# Editing a nanobody against a DUF465 domain protein

The starting design was a 122-residue nanobody (VHH) set against a helical surface of a DUF465 domain-containing protein from an Alphaproteobacteria bacterium.

Target sequence: MNAEREHKHLAQTDRHIAELKKDIARQWQIIEELSMGGQPLHEAISMLRLLKDHLRIMERHRQSILDELRSDRA

Starting design: QVQLAESGGGLVQAGGSLRLSCAASGRPEGLINMGWFRQAPGKERDFVAGIYEYTGKIYYADSVKGRFTITRDNYKNTLYLQMDSLKPEDTAVYYCKGELIDLGYSSAEEVWGQGTLVTVSS

Co-folded model of the target and the binder:
Amino acid sequence: MNAEREHKHLAQTDRHIAELKKDIARQWQIIEELSMGGQPLHEAISMLRLLKDHLRIMERHRQSILDELRSDRA
Amino acid sequence: QVQLAESGGGLVQAGGSLRLSCAASGRPEGLINMGWFRQAPGKERDFVAGIYEYTGKIYYADSVKGRFTITRDNYKNTLYLQMDSLKPEDTAVYYCKGELIDLGYSSAEEVWGQGTLVTVSS
């Protein structure tokens, strides 16, 4: 039960979440560019879903870290 | 399924105006992106204008900026193209396109209307 280690994990997780949110925003821009060019969207939509799925996993991981920090303080 | 129907095309003199409509029917709730394309005789289908609901962005081809305005009425499920200061070069069949995007199944489908002819005379 190392609270300092868990705070380091939280910071790493938050940086990863911020990166994923930026990637998701950029993926929507790619979809718009393909749409304007009349190009197929399937692969770009699949990538967007993968990014959103990854974000959901990291958000659950973040909550697990917060739960451990609460347990260590009790 | 979703169907798109364009209307409002016709013959107009240069400098005139037209308003195109694209009515969506069926189950249009997945139409996240919508736009207008046009095809002149013997040419490829070219982008004219699009509304991208997730980002809230609207785009125009350079050749129509300042003259054309795209709008969308989500209550009526209708896309509009107001075309002002028309030129003979704007003569084309105008097509409405919708993009059905389903993030849950990682799928995207294009839906096209039948087209409406716009003829701009000198």
């Amino acid at each position: 039960m190392n609270a300092e280690r868990e705070h380091k994990h939280l910071a790493q997780t938050d940086r990863h979440i911020a990166e994923l949110k930026k990637d998701i925003a950029r993926q929507w821009q790619i979809i718009e560019e393909l749409s304007m060019g009349g190009q197929p969207l399937h692969e770009a939509i699949s990538m967007l879903r993968l990014l959103k799925d990854h974000l959901r996993i990291m958000e659950r991981h973040r909550q697990s870290i917060l739960d451990e920090l609460r347990s260590d303080r009790a | 399924q979703v169907q798109l129907a364009e209307s409002g095309g016709g013959l107009v003199q240069a400098g005139g105006s037209l308003r195109l409509s694209c009515a969506a029917s069926g189950r249009p709730e997945g139409l996240i992106n919508m736009g207008w394309f046009r095809q002149a005789p013997g040419k490829e289908r070219d982008f004219v204008a699009g509304i991208y609901e997730y980002t809230g962005k609207i785009y125009y081809a350079d050749s129509v900026k300042g003259r054309f305005t795209i709008t969308r009425d989500n209550y009526k499920n209708t896309l509009y193209l107001q075309m002002d200061s028309l030129k003979p070069e704007d003569t084309a069949v105008y097509y409405c396109k919708g993009e059905l995007i389903d993030l849950g199944y990682s799928s995207a489908e294009e839906v096209w209307g039948q087209g409406t002819l716009v003829t701009v005379s000198s």

The nanobody's CDR2 (Y52, Y54, T55 and Y59) covered target W28, E32, S35 and M36, with framework F47 also resting on M36. In CDR3, K97 and E99 hydrogen-bonded to target S35, while the stretch from I101 to A108 lay along target L41, I45, S46, L48, R49 and K52. Numbering runs sequentially along each chain and follows no antibody scheme.

All structures and outcomes here were computed, and none was checked by experiment. Each step was compared with the baseline, meaning the best design up to that point.

## 1. K to T at position 97

CDR3's K97, which hydrogen-bonded to the backbone of target S35, became threonine. The variant was a poorer predicted binder and could not be placed reliably on the target. Threonine was probably too short to reach the backbone as lysine had.

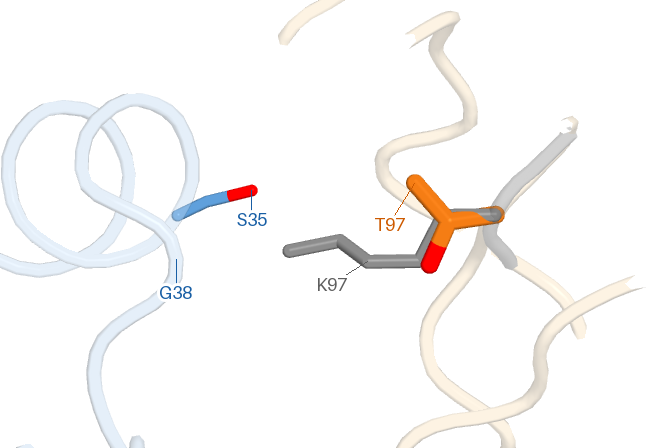
K to T at position 97, laid onto the earlier pose near target S35 and G38, with the old side chain gray, the new one orange and target residues blue. Only one of the repeated predictions is pictured each time, with dashes for its possible hydrogen bonds; the text follows the consensus of the predictions, so the two can differ.

## 2. N to R at position 33

In CDR1, arginine replaced N33, which only grazed target I31. This gave a better predicted binder, which became the baseline. R33 held no steady contact, but the pose shifted: binder E29 gained packing and a hydrogen bond with target W28, plus a salt bridge to target K52. Binder F47 left target M36, and binder Y52 left target S35. The benefit seems to have come indirectly, through this repositioning.

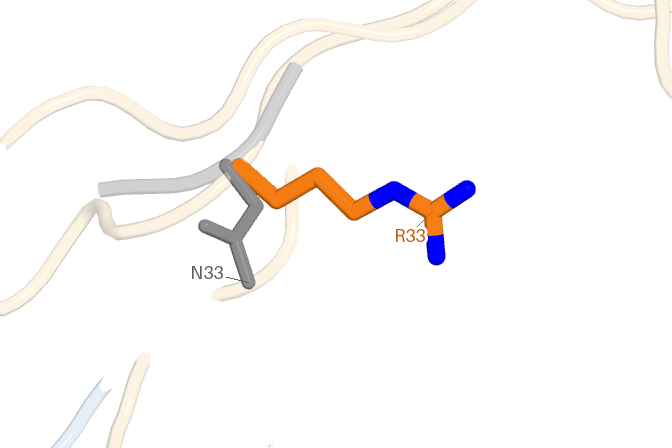
N to R at position 33, with the old binder laid onto the new pose.

## 3. L to D at position 103

CDR3's L103, now holding target R49 through a backbone hydrogen bond, was changed to aspartate. Predicted binding stayed about level, so leucine remained. D103 kept the backbone bond and added a salt bridge to target K52, which may only have repaid the cost of drawing two charges out of water.

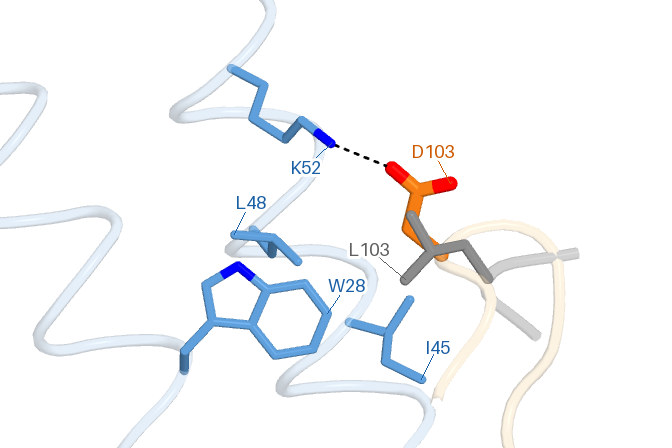
L to D at position 103, with target W28, I45, L48 and K52.

## 4. Y to L at position 54

Leucine replaced CDR2's Y54, which lay against target W28, Q29 and E32 and bonded to the last two through its backbone. A poorer predicted binder resulted, with no dependable pose. A branched side chain may have been an inadequate substitute for a flat ring beside the target's tryptophan.

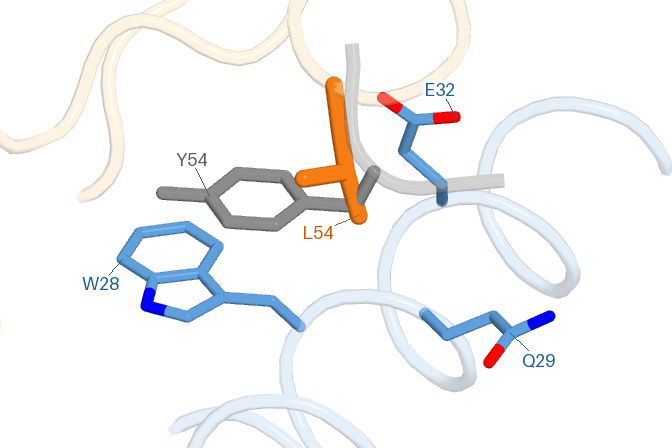
Y to L at position 54, with target W28, Q29 and E32.

## 5. Y to K at position 54

The same tyrosine, with its contacts to target W28, Q29 and E32, was changed to lysine. This variant was a poorer predicted binder, and its placement was uncertain. In this baseline the loop appeared to rely on the ring, and Y54 stayed.

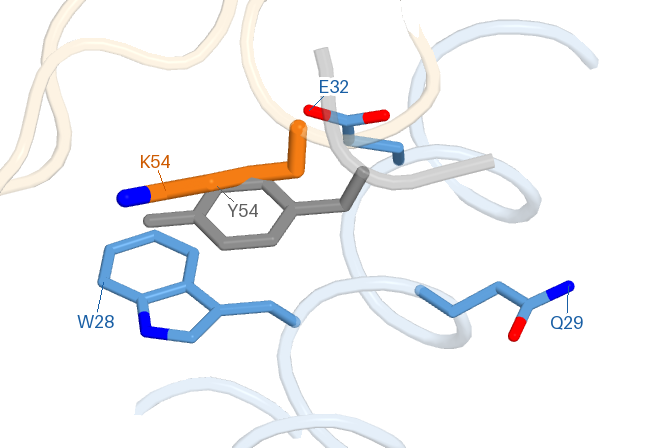
Y to K at position 54, beside target W28, Q29 and E32.

## 6. Y to F at position 52

CDR2's Y52, resting on target E32 and M36, lost its hydroxyl to become phenylalanine. The design was a better predicted binder, and F52 was carried forward alongside R33.

The ring kept both contacts. Elsewhere, binder I32 met target I31, binder R33 met target S35 and binder Y54 reached target A25, while binder E29 released target W28 and K52. Tyrosine's hydrogen bond to target S35 had already gone in step 2, so removing a hydroxyl with no target partner plausibly let the loops settle more closely.

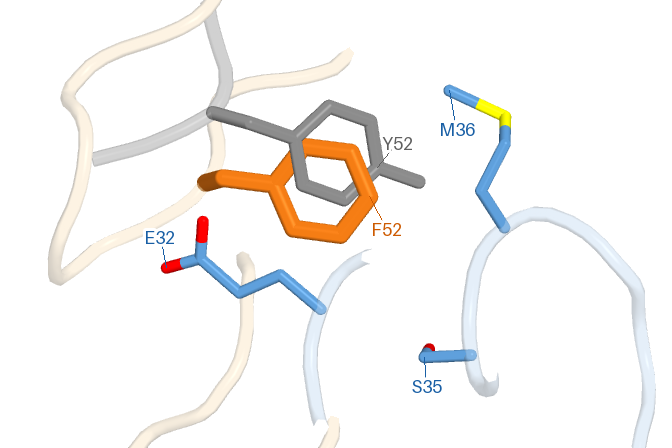
Y to F at position 52, with target E32, S35 and M36.

## 7. Y to L at position 54

Leucine was tried on the new baseline, where binder Y54 touched target A25 and W28 and made a backbone hydrogen bond to target E32. The outcome was a far poorer predicted binder. No trustworthy pose emerged, but leucine's shape again seemed ill suited to this patch.

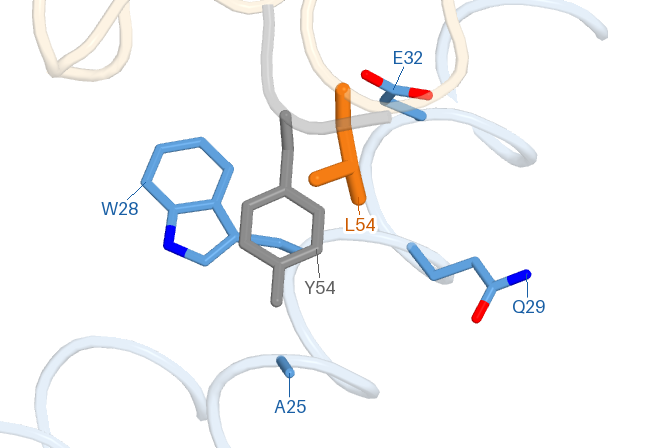
Y to L at position 54, with target A25, W28, Q29 and E32.

## 8. Y to K at position 54

Lysine was also revisited in place of the tyrosine lying on target A25 and W28. This time the variant was about as good a predicted binder as the baseline, which kept Y54. K54 preserved the packing on target W28 and the backbone bond to target E32, which binder I32 now touched too. Lysine's long, flexible chain could apparently stand in for the ring, though step 5 suggests that this depended on the surrounding pose.

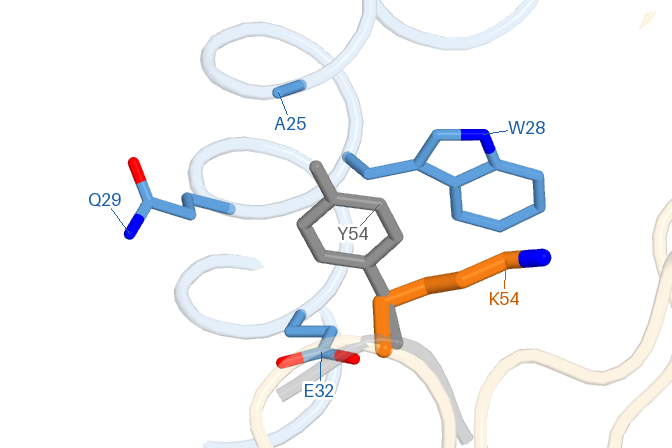
Y to K at position 54, beside target A25, W28, Q29 and E32.

## 9. G to F at position 104

CDR3's G104, whose backbone hydrogen-bonded to target R49, became phenylalanine. The result was neither a better nor a poorer predicted binder, and glycine was retained. The backbone bond survived and the ring found no partner, which probably explains why the extra bulk mattered so little.

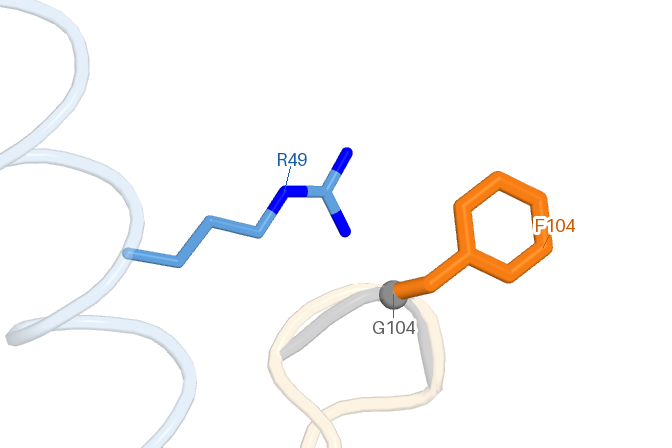
G to F at position 104, with target R49.

## 10. F to I at position 52

Isoleucine took the place of binder F52, which sat against target E32 and M36. It made a much poorer predicted binder that lacked a reliable pose. Hydrophobicity alone seemed insufficient, as a shorter side chain branching near the backbone was unlikely to span both residues like the ring.

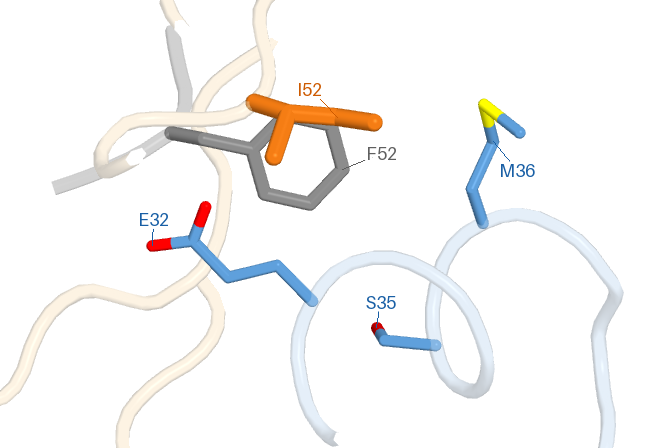
F to I at position 52, with target E32, S35 and M36.

## 11. A to D at position 108

CDR3's A108, in glancing contact with target L41 and I45, was changed to aspartate. The design came out a poorer predicted binder. D108 made no lasting contact, binder I32 and R33 lost packing on target I31 and S35, and R33 lost its bond to the S35 backbone. Binder E29 returned to target W28 and K52. A charge beside two hydrophobic side chains may have nudged the nanobody out of place.

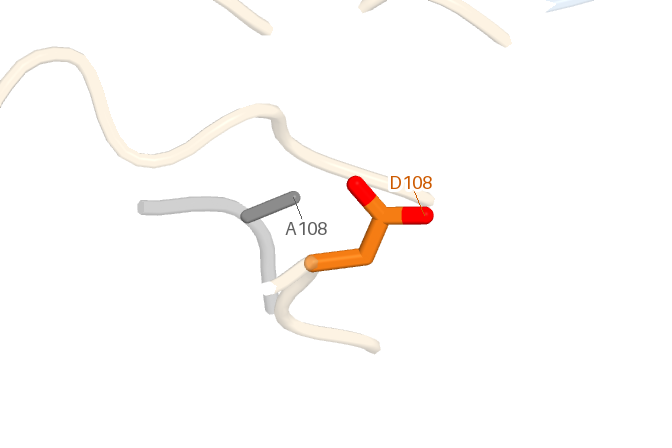
A to D at position 108, with the old binder laid onto the new pose.

## 12. Y to P at position 105

Proline replaced CDR3's Y105, which only brushed target H42. This produced a poorer predicted binder. P105 had no stable partner, and the same trade occurred as in step 11, with binder E29 regaining contacts as I32 and R33 lost some. Proline's constrained backbone may have reshaped CDR3 enough to disturb how CDR1 sat.

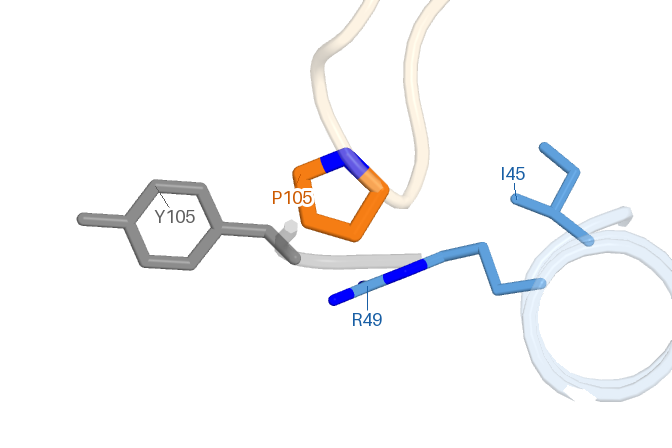
Y to P at position 105, with target I45 and R49.

## 13. F to R at position 52

Binder F52, spanning target E32 and M36, became arginine. The variant was a poorer predicted binder, even though R52 still lay on target E32 and formed salt bridges with it and target E33. Its contact with target M36 vanished, as did binder R33's hydrogen bonds to target S35. Binder I32 moved from target I31 to W28, and binder E29 rejoined target W28 and K52. The new charge pairs apparently could not make up for the lost packing and bonds.

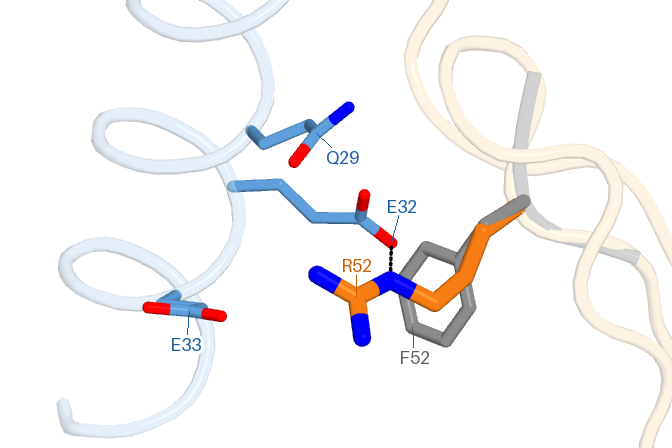
F to R at position 52, with the old binder laid onto the new pose near target Q29, E32 and E33.

## 14. L to I at position 103

Binder L103, which in this baseline nestled against target L48, R49 and K52, was swapped for its isomer isoleucine. A far poorer predicted binder followed. I103 kept those contacts and, like binder I32, also reached target W28, while binder R33 stopped packing against target S35. The contacts do not explain so large a drop; branching next to the backbone may have strained the loop.

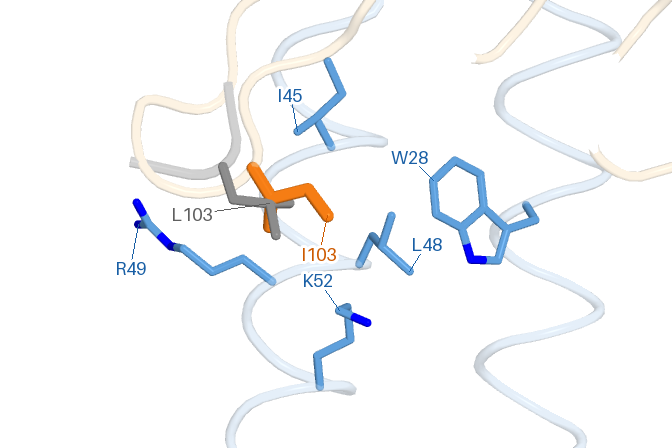
L to I at position 103, with target W28, I45, L48, R49 and K52.

## 15. Y to M at position 59

CDR2's Y59, which leaned on target M36, became methionine. The edit left the nanobody a poorer predicted binder. M59 did not hold the target, binder K57 took over the contact with M36, and binder R33 lost its packing on target S35. A rigid ring probably gave the target's flexible methionine a firmer surface to rest on.

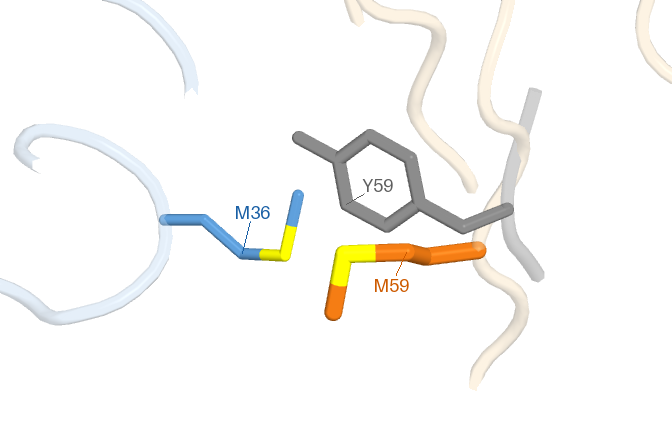
Y to M at position 59, with target M36.

## 16. R to M at position 33

Methionine replaced binder R33, which by now pressed against target S35 and hydrogen-bonded to both its side chain and its backbone. The variant was a much poorer predicted binder and could not be positioned with confidence. Methionine offers length but no side-chain hydrogen-bond donor, so arginine's polar tip was probably what mattered.

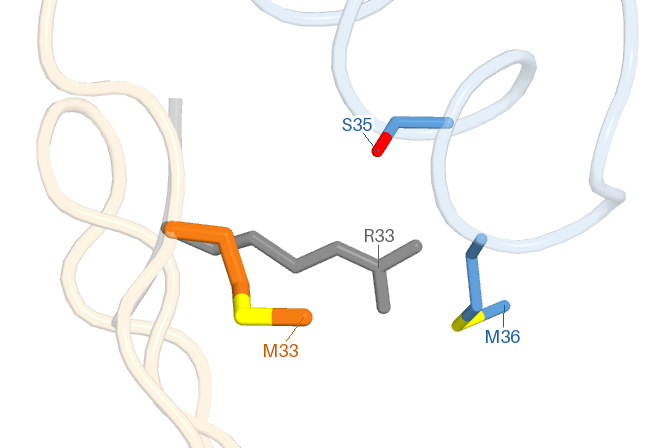
R to M at position 33, with target S35 and M36.

## 17. S to P at position 106

CDR3's S106 was changed to proline. The serine had touched target H42, I45 and S46, hydrogen-bonding to H42 through its backbone and to S46 through its hydroxyl. The design was a far poorer predicted binder, with no convincing pose. Proline lacks both a hydroxyl and a backbone NH, so it may have broken both bonds while stiffening the loop.

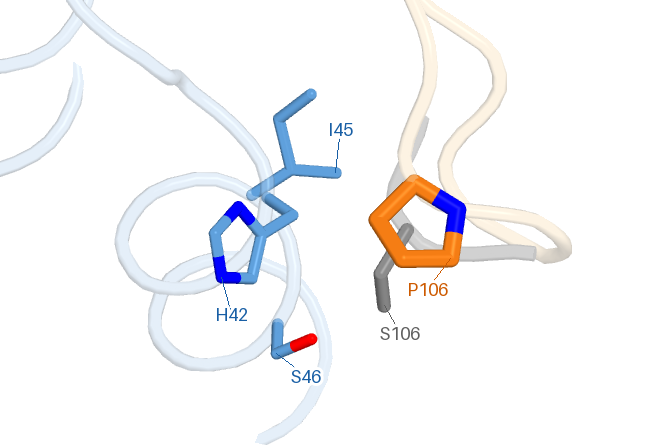
S to P at position 106, with target H42, I45 and S46.

## 18. L to W at position 103

Tryptophan replaced binder L103 against target L48, R49 and K52. This yielded a better predicted binder, which became the baseline. W103 kept the same packing partners and added a backbone hydrogen bond to target R49, while binder S106 gave up its packing on target H42. The broad ring likely covered the target's leucine and the long hydrocarbon stems of its arginine and lysine more fully than the smaller residues had.

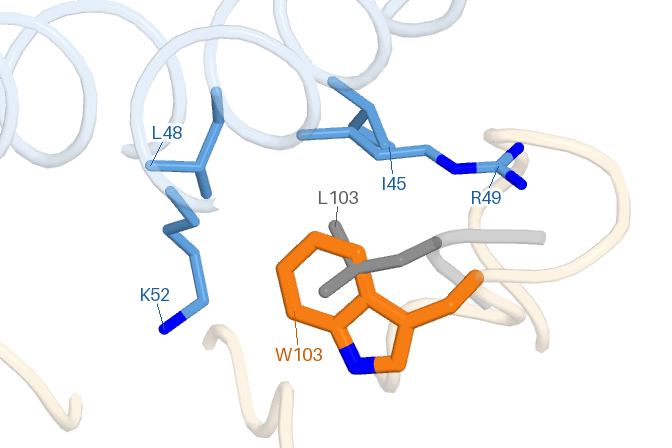
L to W at position 103, with target I45, L48, R49 and K52.

## 19. E to L at position 53

CDR2's E53, in marginal contact with target E32, became leucine. The result was a poorer predicted binder, so glutamate stayed. L53 touched target E32 just as lightly, leaving the loss unexplained by the contacts.

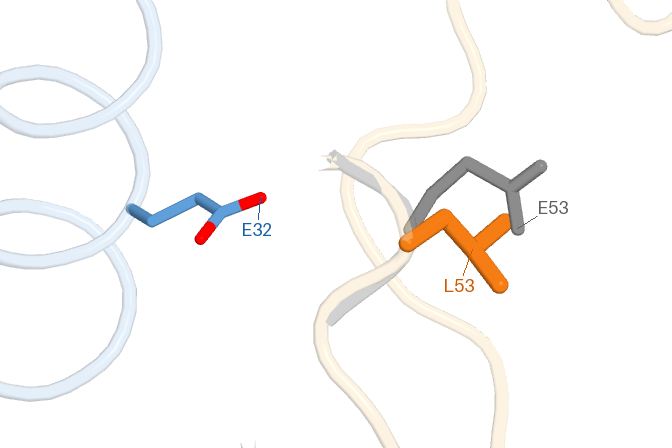
E to L at position 53, with target E32.

## The best design

The design from step 18 was the best overall. It carried N to R at position 33, Y to F at position 52 and L to W at position 103. It was a far better predicted binder than the start, though its interface was modelled with only moderate confidence.

Final design: QVQLAESGGGLVQAGGSLRLSCAASGRPEGLIRMGWFRQAPGKERDFVAGIFEYTGKIYYADSVKGRFTITRDNYKNTLYLQMDSLKPEDTAVYYCKGELIDWGYSSAEEVWGQGTLVTVSS

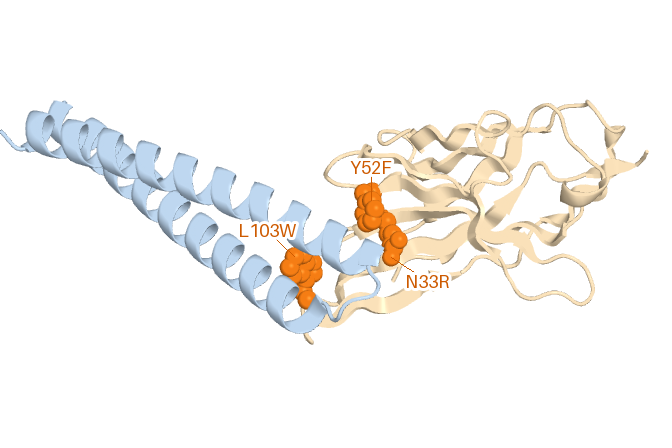
The whole final complex, with the target pale blue, the binder pale orange and side chains that differ from the start as orange spheres.

## What this target wants from a binder

Around target S35, the predictions favored long polar side chains able to form hydrogen bonds. Binder R33 and E99 supplied these in the final design. Lysine also did better than threonine at position 97, though this was tested only on the starting design.

Along the same helix, they favored aromatic rings: binder F52 across target E32 and M36, Y59 on target M36, and Y54 on target A25 and W28. Lysine matched Y54 in only one of two baselines. Binder T55 bonded to target E32, while I32 and I101 added hydrophobic contacts with target I31, W28 and I45, but none of these three was edited.

On the stretch from target H42 to K52, the preferred CDR3 placed a large aromatic residue at position 103, against target L48, R49 and K52, and kept a small hydrogen-bonding serine at position 106.

The predictions argued against proline at binder positions 105 and 106, isoleucine at 52 and 103, leucine at 53 and 54, methionine at 33 and 59, and aspartate at 108. New salt bridges from positions 52 and 103 brought no gain. Even beside the target's charged residues, the predictions favored aromatic packing that left binder R33's hold on target S35 intact.